# Reading a minibinder's interface with an ADP-ribosyl hydrolase

The surface covered by this 93-residue minibinder spanned loops, strands and helices of its target, mixing basic side chains with aromatic rings and small hydrophobic patches. The target was an ADP-ribosyl-(dinitrogen reductase) hydrolase from Xanthomonadales, possibly just one domain of it. Every structure and outcome here was computed, and none came from an assay.

Target sequence: MIIPEPILAKIGTASHGNVSRREVEECFFNNAGRYATDTRPEHRSHGGSPTYWFVAETNHRRLLKIMFVRDGQDIHLKSAYPAAVHVAELFNRKTK

Starting binder: DPDAEAVIRQLEEMQKREVLLLKLVIDDNGDVVLVVTYIDDDGNTKTKKVYLTPPADGPGIAVSDEMLRELEAAAAAQDLNEVLRIYIKYANQ

Computed backbone of the complex, before any changes:
Amino acid sequence: MIIPEPILAKIGTASHGNVSRREVEECFFNNAGRYATDTRPEHRSHGGSPTYWFVAETNHRRLLKIMFVRDGQDIHLKSAYPAAVHVAELFNRKTK
Amino acid sequence: DPDAEAVIRQLEEMQKREVLLLKLVIDDNGDVVLVVTYIDDDGNTKTKKVYLTPPADGPGIAVSDEMLRELEAAAAAQDLNEVLRIYIKYANQ
């Protein structure tokens, strides 16, 4: 998993909920491999790759929304921040 | 905060318009969006989506359950100035 330095700096701010690299890694490990797909054309990479997202807990029960894209065999983080309850419920409905 | 500033500028631009309707929604991808219906410079009715949480490549800030409740109340009151005040408050926490 690749977290670009600008993304790491952004998610670590108070306005994004002080999310650390470790917490993002924990969410990927704790997620059961279920992802929702953002299919909006304006949110795709120029090569047509969709943005995937999920909601998972950190090892300290912190609930985060995680957004990423695939680039070959690599996963690139696009954003991470604390999930509102309604967003967690939406994710569960979409991936059940 | 540069991500908050970009959203604040969009809201300030909407404050300059004749706004007909504000609607706060959580879209199918879990983004918190303010949907603004307004009259443009040509007299036409337009709709603008202002993303309050960061969509994948976009600016924005985290929206907590508390912030969401405040925003919902402001949007229900059709009070764009209050929406902006709330956003700035949470951006500066």
């Amino acid at each position: 998993m690749i977290i670009p330095e600008p993304i790491l700096a952004k998610i670590g701010t108070a306005s994004h909920g002080n999310v650390s690299r470790r917490e993002v890694e924990e969410c990927f490990f704790n997620n059961a491999g279920r992802y929702a797909t953002d299919t909006r054309p304006e949110h795709r990479s120029h090569g047509g790759s969709p943005t995937y997202w999920f909601v998972a807990e950190t090892n300290h029960r912190r609930l985060l929304k995680i957004m990423f894209v695939r680039d070959g065999q690599d996963i690139h983080l696009k954003s991470a921040y604390p999930a509102a309850v309604h967003v967690a419920e939406l994710f569960n409905r979409k991936t059940k | 905060d540069p991500d908050a500033e970009a959203v604040i500028r969009q809201l300030e631009e909407m404050q300059k318009r004749e706004v007909l309707l504000l609607k706060l929604v959580i879209d199918d991808n879990g983004d918190v969006v303010l949907v603004v219906t307004y009259i443009d410079d040509d007299g036409n009715t337009k709709t603008k989506k202002v993303y309050l949480t960061p969509p994948a490549d976009g600016p924005g800030i985290a929206v907590s359950d508390e912030m969401l409740r405040e925003l919902e109340a402001a949007a229900a009151a059709q009070d764009l100035n209050e929406v902006l005040r709330i956003y700035i408050k949470y951006a500066n926490q």

Each trial made replacements in the parent sequence, meaning the best design up to that point. Residues belong to the binder unless labelled as the target's.

## Trial 1

Let's talk about Asn29Phe + Asp57Glu + Gln93His, which left predicted binding about the same. Phe29 lost the loop asparagine's hydrogen bond to target Asp38 but kept its backbone bond to target Lys65. Glu57 preserved the salt bridge to target Lys78, and position 93 stayed peripheral. The parent sequence was retained.

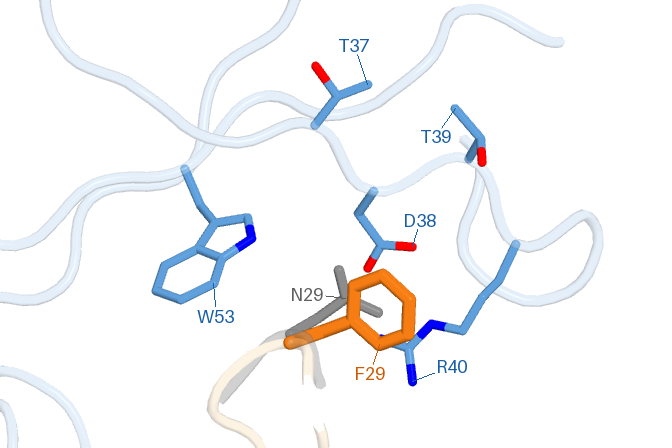
Asn29Phe near target Asp38, Arg40 and Trp53, with the old side chain gray, the new one orange and target residues blue. Only one of the repeated predictions is pictured each time, with dashes for its possible hydrogen bonds; the text goes by what most predictions agree on, which may be fewer bonds.

## Trial 2

Swapped into the parent sequence, Asp28Glu + Gly30Ala + Pro54Asp boosted predicted binding. In its loop, Pro54 had only rested against target Tyr81. Asp54 kept that contact and added a salt bridge to target Lys10 and hydrogen bonds to target His16 and Ser79, all suitable partners for a carboxylate. Ala30 set its methyl group against target Val87, while Glu28 gave up a salt bridge to target Lys94. Asp54 seemed the likeliest contributor, although it was not tested alone. All three replacements were carried forward.

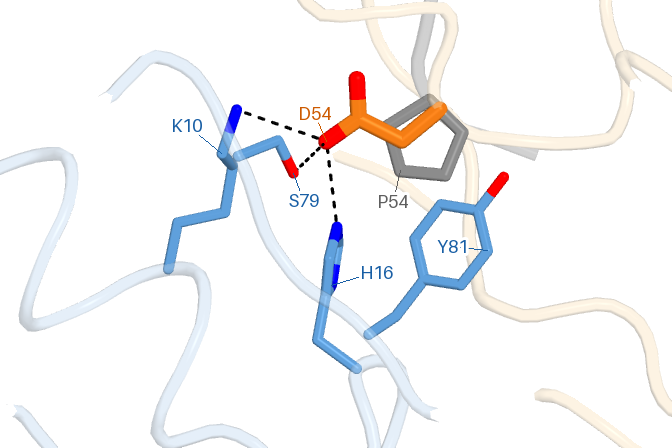
Pro54Asp among target Lys10, His16, Ser79 and Tyr81.

## Trial 3

Asn29Phe + Asp54Ser + Leu68Met left the binder's modelled hold much looser. Ser54, short and uncharged, kept none of the aspartate's contacts. Phe29 lost hydrogen bonds to target Asp38 and Trp53, and Met68, in the second helix, only grazed target His86, where leucine had packed. Since Phe29 had been tolerated in trial 1, suspicion fell mainly on position 54. The replacements were dropped.

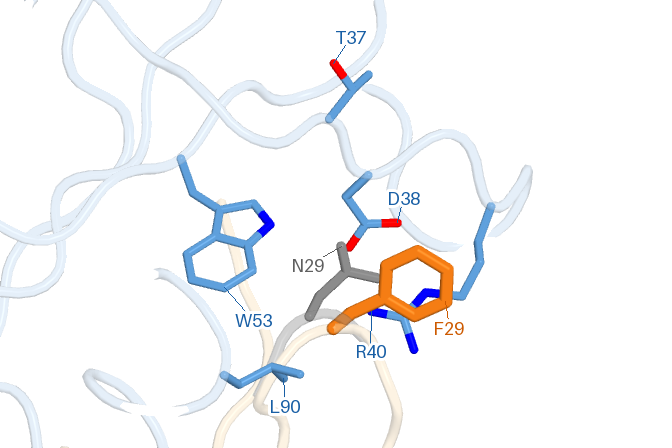
Asn29Phe beside target Asp38, Arg40 and Trp53.

## Trial 4

Consider Asp31Pro, which greatly worsened predicted binding. From the second strand, Asp31 had formed salt bridges with target Arg40 and Lys65, whereas proline made no lasting contact. Losing those charge pairs probably outweighed any relief from repulsion by nearby target Asp38. Proline also lacks the backbone amide hydrogen that strands use for pairing. Asp31 stayed.

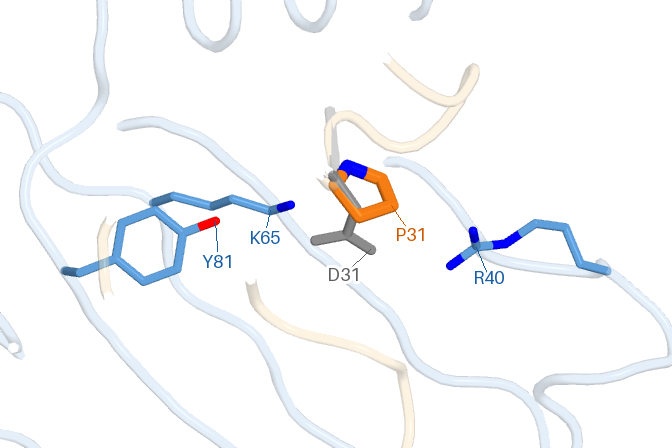
Asp31Pro near target Arg40, Lys65 and Tyr81.

## Trial 5

The effect of Glu28Asp + Pro55Asp on computed binding was neutral. Asp28 restored the salt bridge to target Lys94. Asp55 still packed against target His43, with a side-chain hydrogen bond replacing proline's backbone one. The recovered charge pair brought no evident net benefit, and neither replacement was kept.

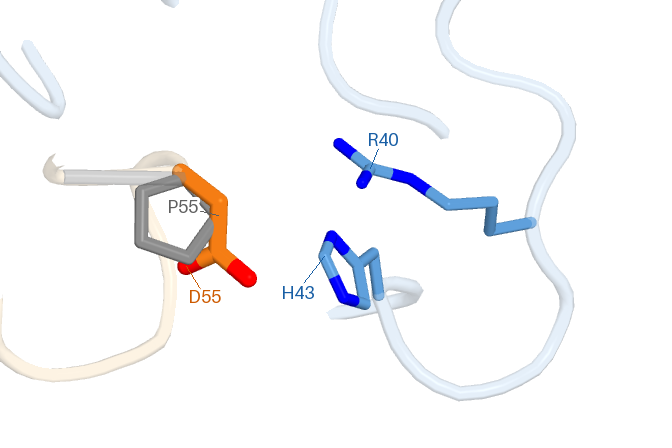
Pro55Asp beside target Arg40 and His43.

## Trial 6

Now take Ala30Ile, which hurt predicted binding. Alanine, in the second strand, had packed against target Val87 alone, and isoleucine reached target Trp53 and Lys65 as well. However, Ile26 shifted from target His86 to target Val87, suggesting that the branched side chain was accommodated at its neighbours' expense. Ala30 remained.

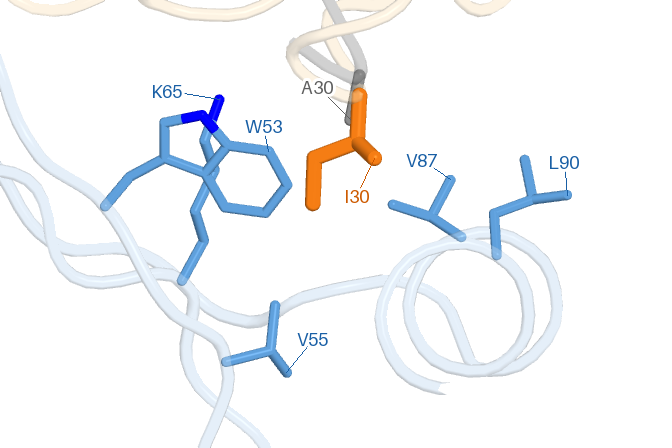
Ala30Ile among target Trp53, Lys65, Val87 and Leu90.

## Trial 7

Introduced together, Ile26Ala + Asn29His + Val32Ile severely impaired modelled binding. Shortening position 26, in the first strand, removed most of its contact with target His86, although Ile32 now touched that ring. His29 exchanged hydrogen bonds to target Asp38 and Trp53 for one to target Arg40, and Asp65 lost its bonds to target His86. The blame could not be apportioned, and the set was discarded.

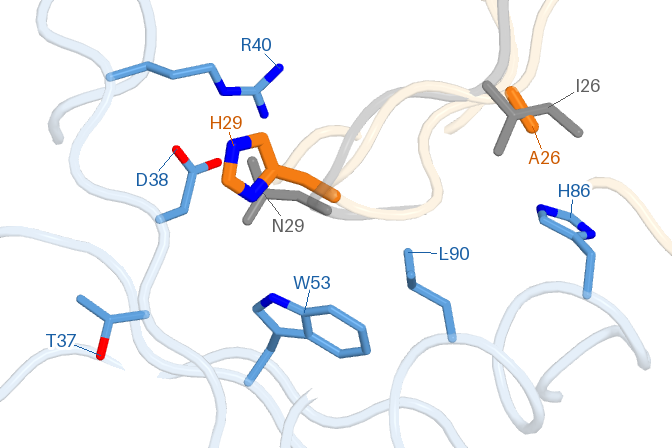
Asn29His and Ile26Ala with target Asp38, Arg40, Trp53 and His86.

## Trial 8

Ala56Val left the predicted grip far weaker. Alanine had sat against target Met67, but valine met target Thr51 and Lys78 instead. The flanking Pro55 lost its backbone hydrogen bond to target His43, and Asp57 its packing there. The extra bulk probably displaced this loop, so alanine was kept.

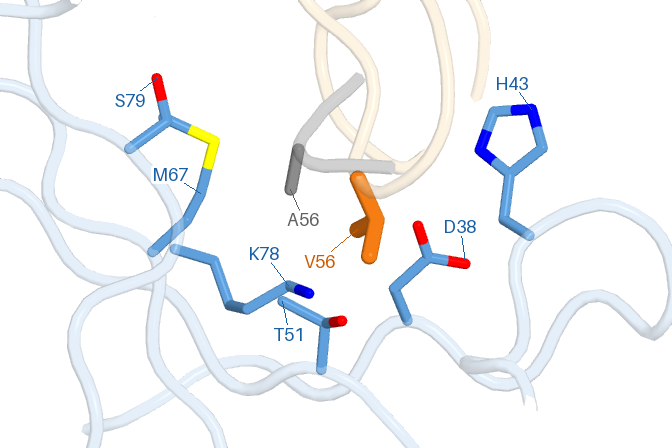
Ala56Val near target His43, Thr51, Met67 and Lys78.

## Trial 9

Consider Asp31Ile + Pro55Asn + Leu68Gln, which worsened computed binding. Hydrophobic Ile31 could not replace the salt bridges to target Arg40 and Lys65. Asn55 stayed against target His43 without the backbone bond, while Gln68 traded packing for a hydrogen bond to target His86. The decline was consistent with a need for Asp31, though other replacements were involved. None was adopted.

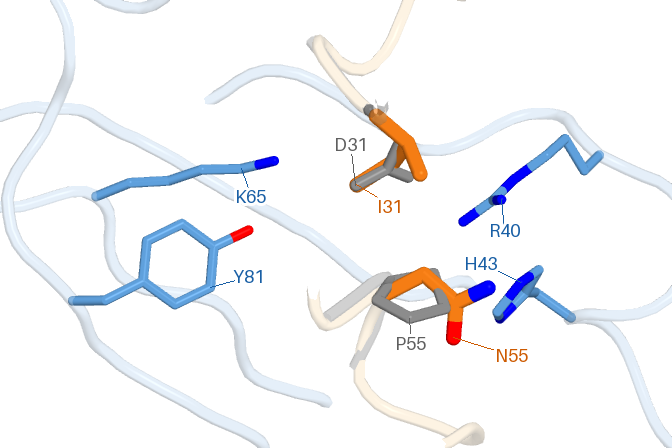
Pro55Asn and Asp31Ile with target Arg40, His43 and Lys65.

## Trial 10

The predicted effect of Asp1Asn was negligible. Both residues hydrogen-bonded to target Ser15 from the binder's amino terminus. An amide can serve a hydroxyl partner much as a carboxylate can, so the charge appeared dispensable here. The parent sequence stood.

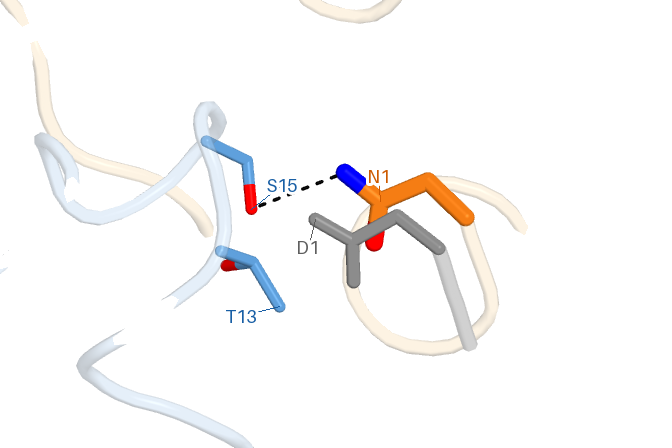
Asp1Asn beside target Thr13 and Ser15.

## Trial 11

Let's turn to Asp31Glu + Asp54His, which badly hurt predicted binding. The longer Glu31 still paired with target Arg40 but lost target Lys65 and remained near the like charge of target Asp38. His54 held none of the contacts with target Lys10, His16, Ser79 or Tyr81. Either loss could have mattered, and both aspartates were retained.

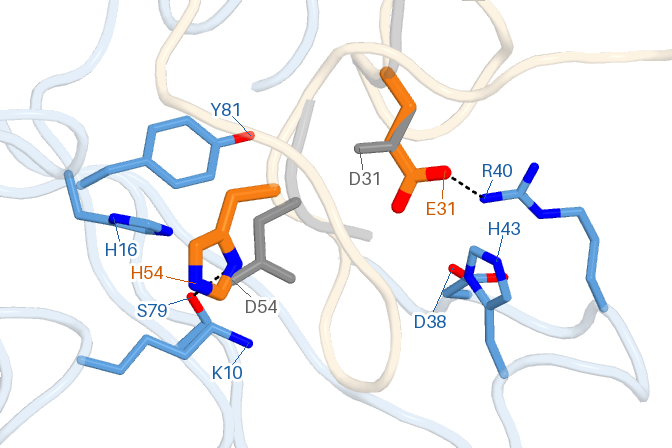
Asp54His and Asp31Glu with target Lys10, His16, Asp38, Arg40, Ser79 and Tyr81.

## Trial 12

Placed in the parent sequence, Ala30Val sharply impaired modelled binding. Valine added target Trp53 and Leu90 to alanine's contact with target Val87, but hydrogen bonds from Pro55 to target His43 and from Asp65 to the backbone of target His86 disappeared. Valine and isoleucine both branch close to the backbone, which may have crowded this site. The contacts did not explain why the smaller one fared worse. Ala30 stayed.

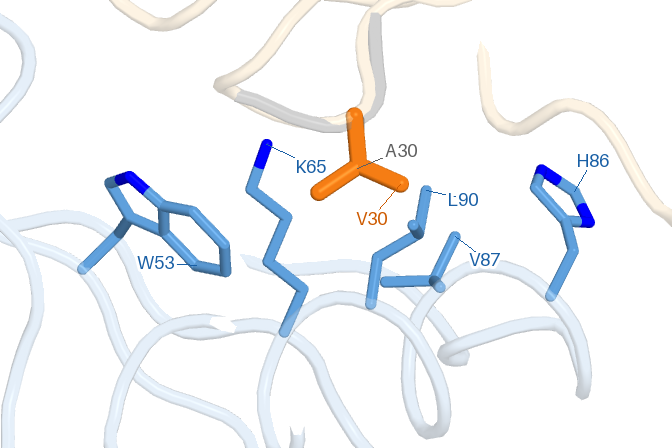
Ala30Val among target Trp53, His86, Val87 and Leu90.

## Trial 13

Glu28Leu + Ala56Leu left the computed hold much looser. Leu28, like glutamate, only brushed the target. Leu56 reached target His43, Thr51 and Lys78 and made a backbone bond to target Lys10, but it left target Met67, as valine had. Bulk at position 56 was again the probable cause, and the pair was dropped.

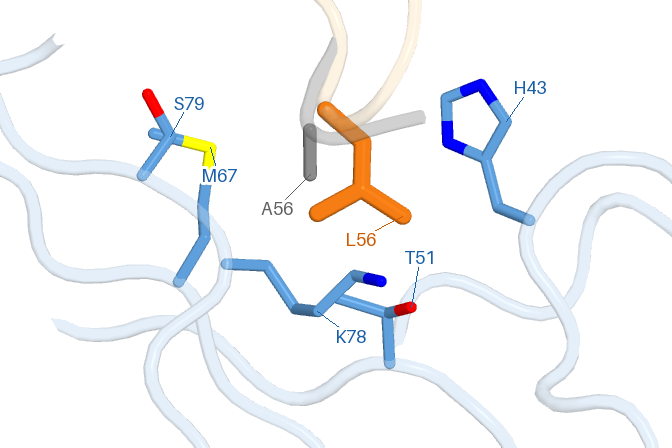
Ala56Leu near target His43, Thr51, Met67 and Lys78.

## Trial 14

Consider Ile26Phe, which improved predicted binding. Both side chains packed against target His86, but a flat aromatic ring may have suited the imidazole better. Nearby, Ala30 gained a backbone hydrogen bond to target His86 and contact with target Leu90, and Asp31 eased away from target Asp38. Asp65 lost its bonds to target His86, evidently an affordable cost. Phe26 joined the parent sequence.

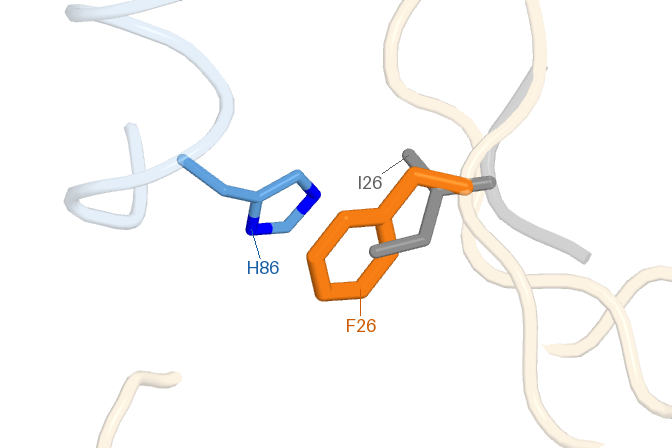
Ile26Phe against target His86.

## Trial 15

The effect of Glu28Leu on modelled binding was neutral. This loop position now bonded to target Lys94 through its backbone, which leucine could do equally well. That tolerance supported attributing the decline in trial 13 to Leu56, although the parent sequence had since changed. Glu28 was retained.

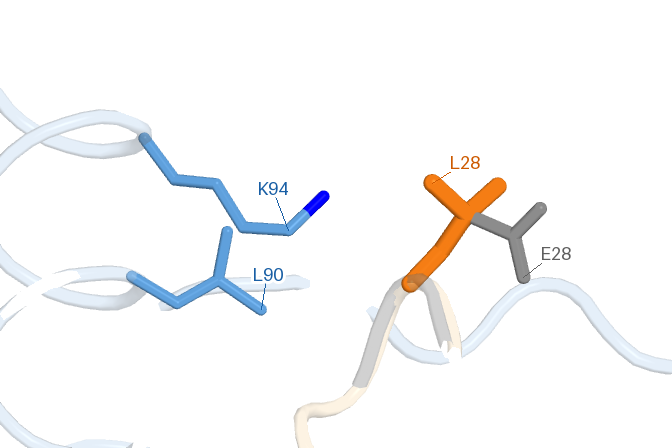
Glu28Leu beside target Leu90 and Lys94.

## Trial 16

Next came Glu28Arg + Ala56Val + Ser64Thr, which hurt predicted binding. Arg28 preserved the backbone bond to target Lys94, and Thr64, like serine, hardly reached target Ala84. Val56 again abandoned target Met67 for target Thr51 and Lys78, also touching target His43, while Pro55 lost its backbone bond. The resemblance to trial 8 pointed to valine. All three were set aside.

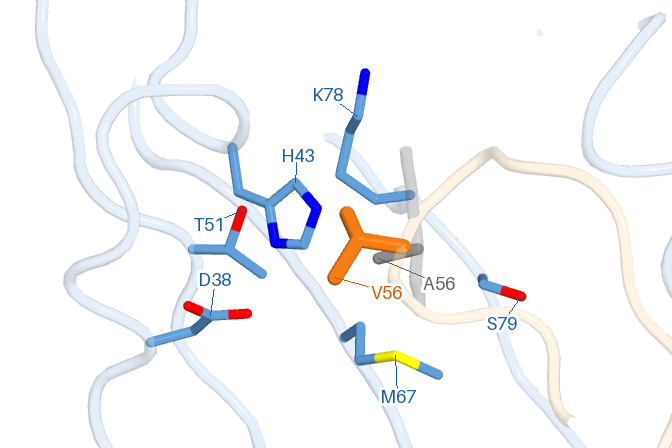
Ala56Val with target His43, Thr51, Met67 and Lys78.

## Trial 17

Swapped into the parent sequence, Thr53Ser + Ile61Thr boosted computed binding. Both positions lay in loops. Ser53 largely withdrew from target Tyr81, while Thr61 kept isoleucine's packing against target Ser15, a polar neighbour that may have suited threonine better. Elsewhere, Asn29 gained packing against target Trp53, and Asp54 lost a backbone bond to target Tyr81. These small shifts did not clearly explain the gain. Both replacements were kept.

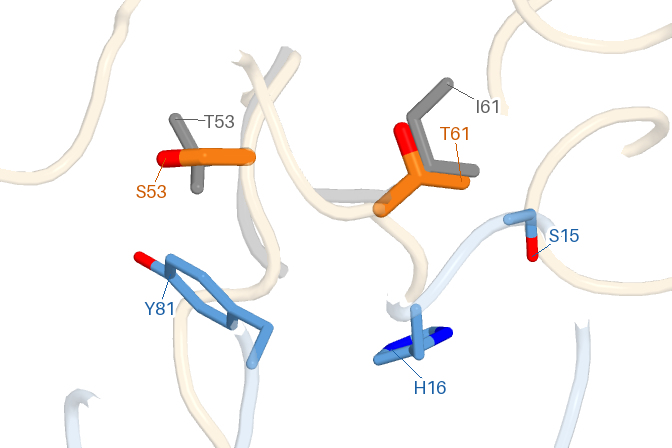
Ile61Thr and Thr53Ser with target Ser15, His16 and Tyr81.

## What the target wanted from a binder

The best design carried Ile26Phe + Asp28Glu + Gly30Ala + Thr53Ser + Pro54Asp + Ile61Thr. It was predicted to bind far better than the starting binder, with a confidently modelled interface.

Final binder: DPDAEAVIRQLEEMQKREVLLLKLVFDENADVVLVVTYIDDDGNTKTKKVYLSDPADGPGTAVSDEMLRELEAAAAAQDLNEVLRIYIKYANQ

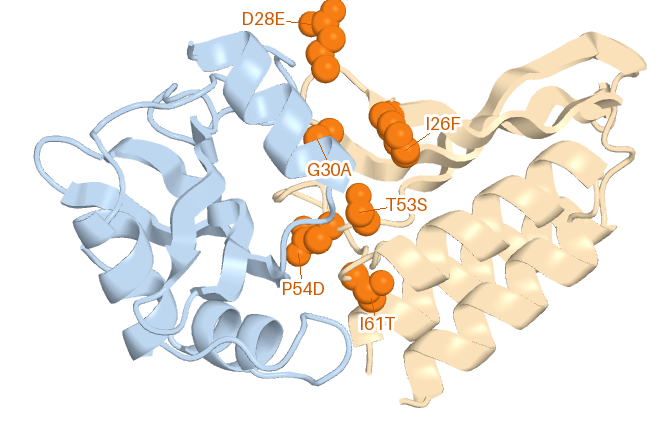
The final complex, with the target pale blue, the binder pale orange and side chains differing from the start as orange spheres.

The predictions favored short acidic side chains at two positions: Asp31, bridging target Arg40 and Lys65, and Asp54, engaging target Lys10, His16 and Ser79. Every trial that removed either fared worse, though only Asp31 was replaced alone. The models also favored an aromatic ring at position 26 against target His86, and small residues at 30 and 56, where alanine met target Val87 and Met67, respectively. Serine at 53 and threonine at 61 were favored as a pair.

Asn29, Asp57 and the backbone of Ala62 supplied further polar contacts, while positions 1 and 28 tolerated some variation. The replacements to avoid, on these predictions, were those that removed either key aspartate or put larger hydrophobic side chains at 30 or 56, where touching more of the target repeatedly accompanied weaker modelled binding.